# An antibody Fv against a tail assembly chaperone

The site on this tail assembly chaperone posed a problem of mixed chemistry. An acidic loop ran into strands bearing both basic and hydrophobic side chains, with further acidic and aromatic groups on nearby helices. A binder had to accommodate opposite charges while replacing the water around exposed backbone. All structures and binding effects described here came from computed models, and none was measured.

Target sequence: MATDKPTVHYSTAKLSKESKDVDPFRVALSNSKVITFPDLMALESEEAEELLDRIEQLRSTWNVLDDWLSKEDAALLRAEKLTRAQLLRLMKTASKYYQDEYADLGEAAASAR

Starting Fv: VH: QVQLQESGPGLVKPSETLSLTCTVSGFSVKHRIWHWVRQAPGKGLEWLGVIMHFDQVYYNTPFTSRLTISVDTSKNQFSLKLSSVTAADTAVYYCARLLEGNHAHWGQGTLVTVSS VL: EIVLTQSPDFQSVTPKEKVTITCRASQSVSSSLHWYQQKPDQSPKLLIKHATELVSGIPSRFSGSGSGTDFTLTINSLEAEDAATYYCQQGYQIHYTFGQGTKLEIK

Numbering runs sequentially along each chain and follows no antibody convention. In the starting model, the heavy chain covered target D21 to A28 and reached helical Y97 and E101, while light-chain CDR-L3 lay along target S32 to V34. Each step was made on the running best, initially this design, and compared with it.

## The heavy-chain loops at the strand and acidic loop

The first step made heavy-chain H53G + F54L. H53 had rested against target F25, R26 and Y97 and hydrogen-bonded to the R26 backbone, while F54 had touched target F25 and T93. On this prediction, the pair would make binding far weaker. The variant could not be placed reliably, perhaps because removing both rings left target F25 poorly covered.

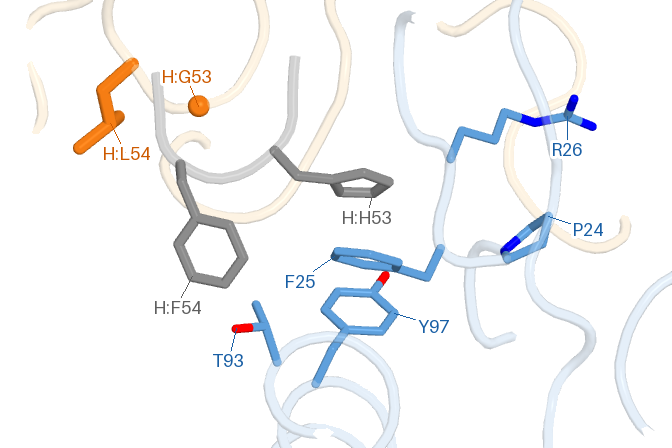
Heavy-chain H53G + F54L near target F25, R26 and Y97, with old side chains gray, new ones orange and target residues blue. In every panel, a dashed line is a polar contact in that particular model; only those that persist from model to model count as bonds in the text.

Heavy-chain F54I + R97Y changed the same phenylalanine, along with an arginine salt-bridged to target D21 and D23. In the model, this rendered the binder less sticky toward the target. No dependable pose emerged, though the lost positive charge was a plausible cause.

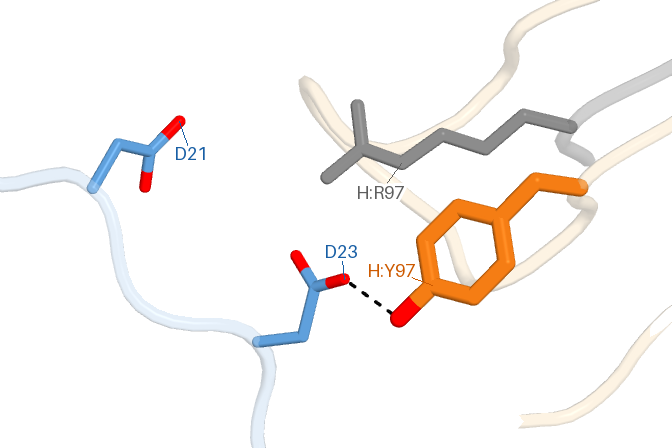
Heavy-chain R97Y beside target D21 and D23.

Next came heavy-chain R32Y + G101T. R32 had bonded to the target D21 backbone, touched D23 and paired with E101, whereas the glycine had only grazed the acidic loop. The predicted verdict was greatly reduced binding, with the geometry unresolved. Either the missing charge or crowding by threonine could have been responsible.

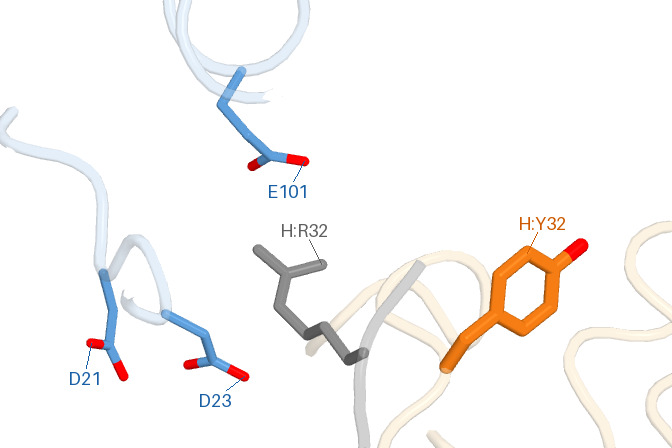
Heavy-chain R32Y, laid onto the earlier pose, with target D21, D23 and E101.

## CDR-L3 and the heavy chain along the strands

Heavy-chain F27K + light-chain I94Y replaced a ring lying against target D21 and an isoleucine nestled among target A28, S32 and V34, its backbone bonded to that of S32. When introduced, these substitutions impaired predicted binding. The new contacts were uncertain, but tyrosine may have been too large for the space.

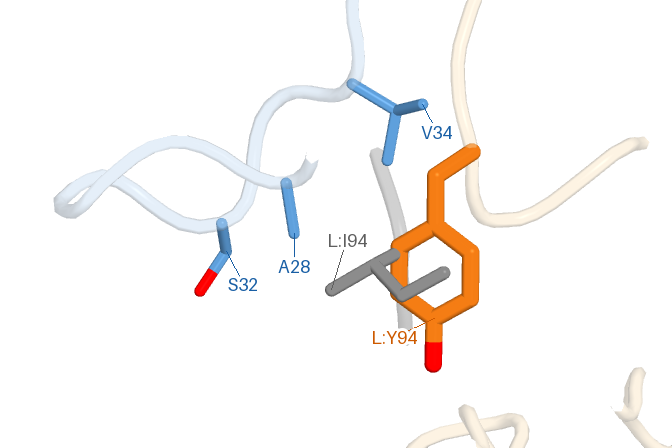
Light-chain I94Y among target A28, S32 and V34.

The following step combined heavy-chain I33Q + light-chain Y92W. I33 had leaned on target R26, while Y92 had touched target K33 and hydrogen-bonded to E72 and the V34 backbone. By this calculation, binding would be weaker. Without a trustworthy pose, the bulk of tryptophan was only one candidate explanation.

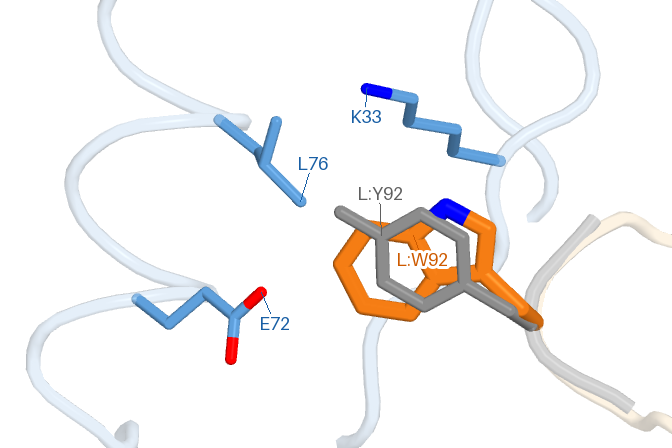
Light-chain Y92W near target K33, E72 and L76.

Heavy-chain H103F + light-chain I94A altered a histidine that scarcely reached target D21 and shortened the isoleucine beside target A28, S32 and V34. They rendered the modelled binder far less sticky. No settled structure was available to distinguish lost packing from a disturbance of CDR-H3.

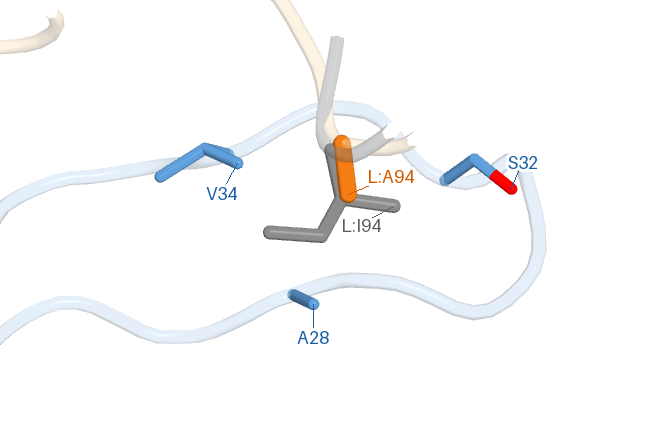
Light-chain I94A, laid onto the earlier pose, with target A28, S32 and V34.

Heavy-chain H53Q + light-chain I94A paired the same truncation with replacement of the histidine against target F25, R26 and Y97. The computed verdict was essentially unchanged binding, and the running best stayed. The glutamine touched only target F25 and the alanine only target V34. However, heavy-chain M52 reached target V34 and heavy-chain Q56 bonded to the target A28 backbone, which may have offset the losses.

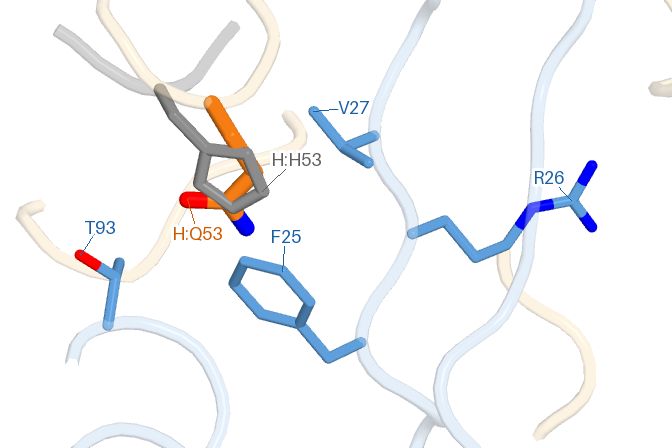
Heavy-chain H53Q near target F25, R26 and V27, with the old binder laid onto the new pose.

Heavy-chain I33F + light-chain Y92W enlarged the residues resting on target R26 and K33, respectively. Placed in this binder, they impaired expected binding and left its orientation uncertain. Both tryptophan variants had now fared worse, although each also changed the residue facing target R26, so the cause was not isolated.

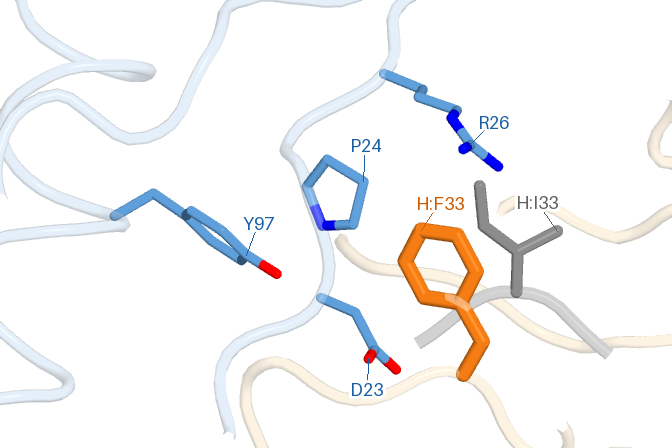
Heavy-chain I33F near target D23, P24, R26 and Y97.

Heavy-chain H53I + Y58V put branched aliphatic groups in place of the histidine at target F25 and R26 and the tyrosine on target A28. On this prediction, binding would be much weaker. The complex was poorly defined; flat rings may have fitted the strand surface better. The starting design remained the running best.

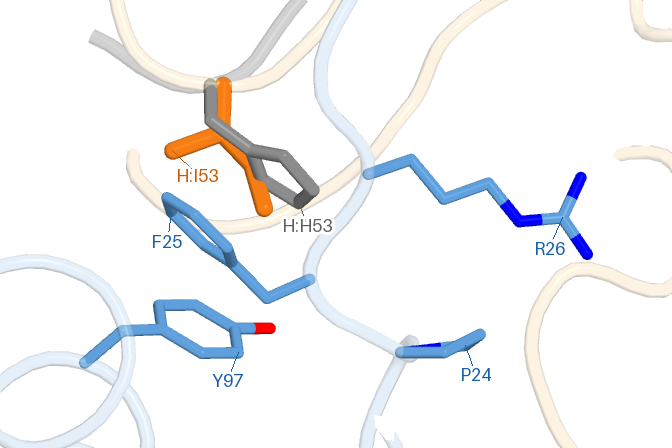
Heavy-chain H53I beside target F25, R26 and Y97.

## The third loops and the charges around them

Heavy-chain L99H + light-chain G91S changed a leucine that brushed target R26 and a glycine with no persistent target contact. In the model, the pair rendered the binder stickier, and it became the running best. The histidine still only brushed target R26 and the serine grazed target V34, while heavy-chain N102 gained packing against target D21. These modest contacts explained little, and the benefit may have come through loop shape.

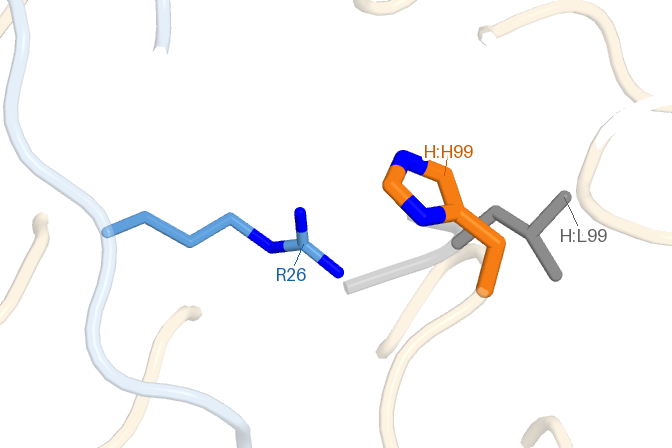
Heavy-chain L99H beside target R26.

On that background, heavy-chain E100T + light-chain I94A removed a glutamate that touched target D23 and paired with R26, and trimmed the isoleucine on target S32 and V34. The predicted verdict was sharply reduced binding, with no reliable pose. Since the alanine had been tolerated once, suspicion fell on the threonine or on the combination.

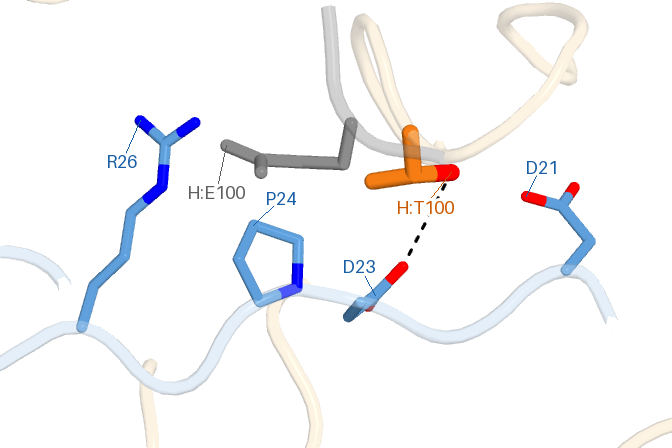
Heavy-chain E100T near target D21, D23 and R26.

Light-chain H50N + Y92I replaced a histidine at the fringe of target R26 and the tyrosine contacting target K33, V34 and E72. Their introduction had little effect on predicted binding, and they were not retained. The asparagine made no lasting contact, and the isoleucine kept only the backbone bond to target V34. Heavy-chain E100 lost its salt bridge, but heavy-chain H31 and I33 gained packing on target E101 and D23, respectively, possibly in compensation.

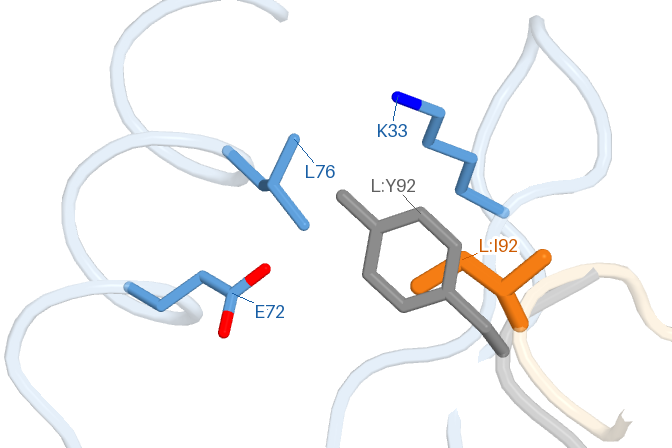
Light-chain Y92I near target K33, E72 and L76.

Heavy-chain R97S + light-chain S30R exchanged the arginine bridging target D21 and D23 and a serine hydrogen-bonded to target E72. As calculated, this would make binding far weaker. The contacts could not be established, but an arginine near target E72 apparently did not make up for one withdrawn from the acidic loop.

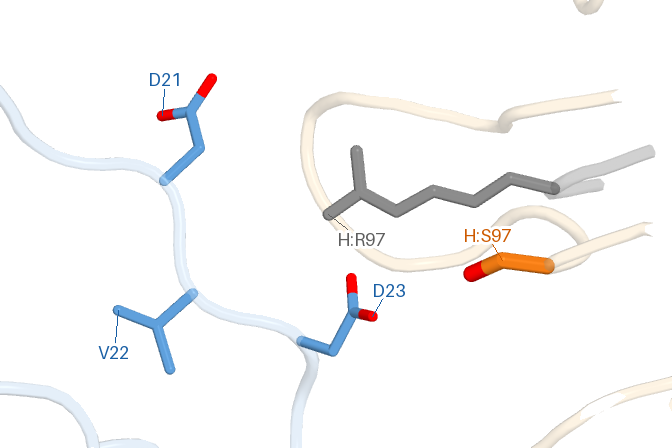
Heavy-chain R97S beside target D21, V22 and D23.

Heavy-chain F54T + light-chain Q93D changed the ring on target F25 and T93 and a glutamine against target S32. These rendered the modelled binder stickier and were carried into the running best. The threonine still touched target F25, while the aspartate hydrogen-bonded to target S32 and formed a salt bridge with K33. That charge pairing was a plausible source of the gain, though not an isolated one. Heavy-chain H31 also reached target E101, light-chain S91 and Y92 engaged target R26 and L76, respectively, and heavy-chain E100 lost its packing on target D23 and its bridge to R26.

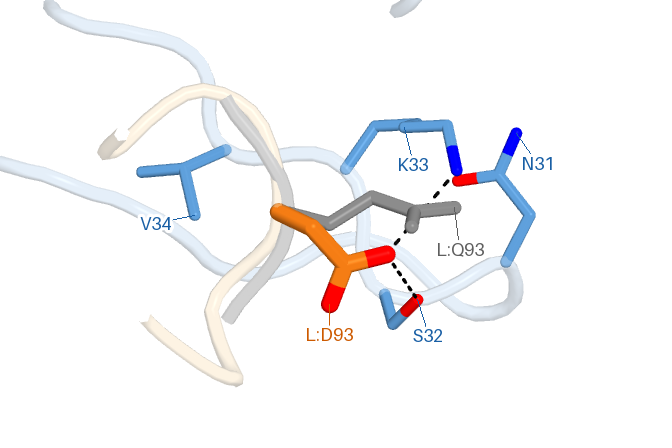
Light-chain Q93D with target N31, S32, K33 and V34.

## CDR-H1 between the loop, strand and helix

Heavy-chain R32Y + Y58I replaced the arginine contacting target D21 and D23 and the tyrosine over target A28. The computed verdict was greatly reduced binding, without a credible pose. Both variants lacking this arginine had fallen steeply, suggesting that its charge suited the acidic surroundings, although neither tested it alone.

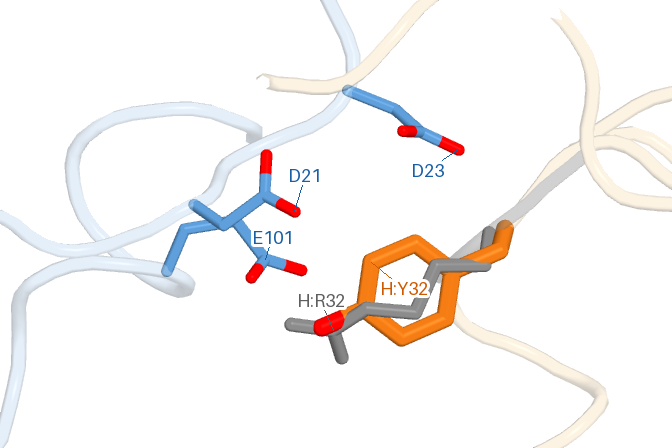
Heavy-chain R32Y near target D21, D23 and E101.

Heavy-chain I33E + light-chain I94A changed two isoleucines. The first had touched target R26 and made a backbone hydrogen bond with D23, and the second had lain against target A28, S32 and V34. Introduced together, they improved predicted binding and gave a new running best. The glutamate formed a salt bridge with target R26, offering a charge that glutamine and phenylalanine had lacked. The alanine kept only its backbone bond to target S32, while heavy-chain M52 and Q56 engaged target V27 and A28, respectively. Given the alanine's mixed history, the salt bridge seemed the likelier contributor.

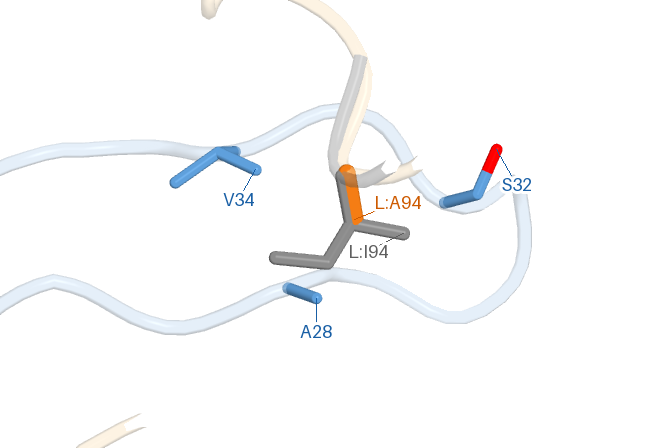
Light-chain I94A beside target A28, S32 and V34.

Heavy-chain H31K + light-chain S30H replaced a histidine packed and hydrogen-bonded against target Y97 and E101, and a serine by then only skimming target E72. On this prediction, binding would be weaker. The new histidine touched target E72, but the lysine hardly reached the helix, and heavy-chain R32, M52 and T54 each lost a contact. The fit of the ring probably mattered more here than a positive charge.

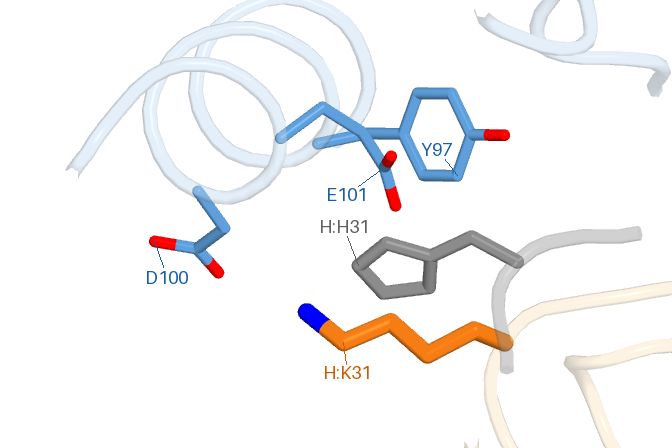
Heavy-chain H31K near target Y97, D100 and E101.

Heavy-chain F27L + R97K altered a ring now marginal to target D21 and the arginine paired with target D21 and D23. In the model, the binder was about as sticky as before, and the running best stood. The leucine made no steady contact, the lysine bridged only target D23, and heavy-chain M52 lost its contact with target V27. Keeping the positive charge may explain why lysine was tolerated when the tyrosine and serine variants had declined.

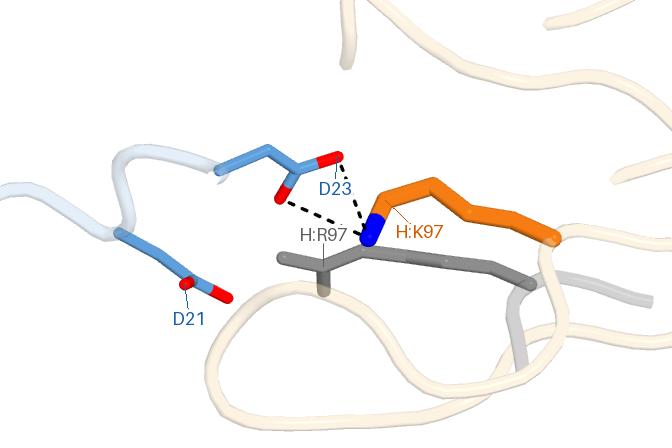
Heavy-chain R97K beside target D21 and D23.

## The interface as a whole

The best design overall carried heavy-chain I33E + F54T + L99H and light-chain G91S + Q93D + I94A. It was predicted to bind far better than the start, with moderate confidence in its modelled interface.

Final Fv: VH: QVQLQESGPGLVKPSETLSLTCTVSGFSVKHREWHWVRQAPGKGLEWLGVIMHTDQVYYNTPFTSRLTISVDTSKNQFSLKLSSVTAADTAVYYCARLHEGNHAHWGQGTLVTVSS VL: EIVLTQSPDFQSVTPKEKVTITCRASQSVSSSLHWYQQKPDQSPKLLIKHATELVSGIPSRFSGSGSGTDFTLTINSLEAEDAATYYCQQSYDAHYTFGQGTKLEIK

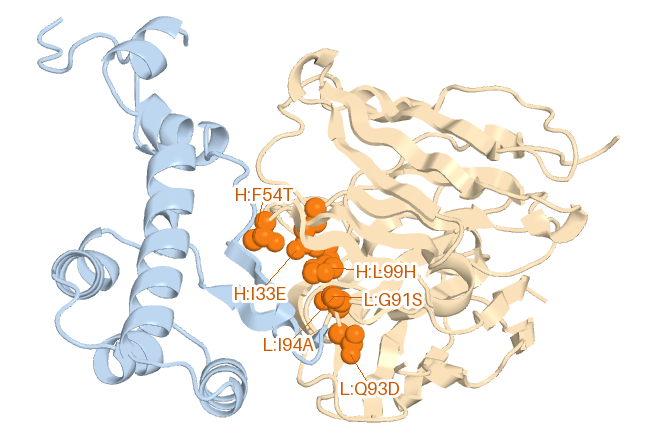
The final complex, with the target pale blue, the binder pale orange and side chains that differ from the start as orange spheres.

The predictions favored charges matched to each patch of the target. Its acidic loop was best met by arginine at heavy-chain position 32 and arginine or lysine at 97. Target R26 paired with heavy-chain E33 and E100, the latter bridge being present again in the final model, and target K33 paired with light-chain D93. Around these, the models favored heavy-chain H31 against the helix, heavy-chain H53 and Y58 on the strand, and backbone bonds from light-chain positions 92 and 94 to target V34 and S32. Small side chains could suffice at heavy-chain 54 and light-chain 94, depending on the accompanying substitution.

The predictions disfavored uncharged replacements at heavy-chain 32, 97 and 100, lysine at heavy-chain 31, glycine or isoleucine at heavy-chain 53, and larger aromatics at light-chain 92 and 94. Because all substitutions were made in pairs, each of these preferences remained an inference.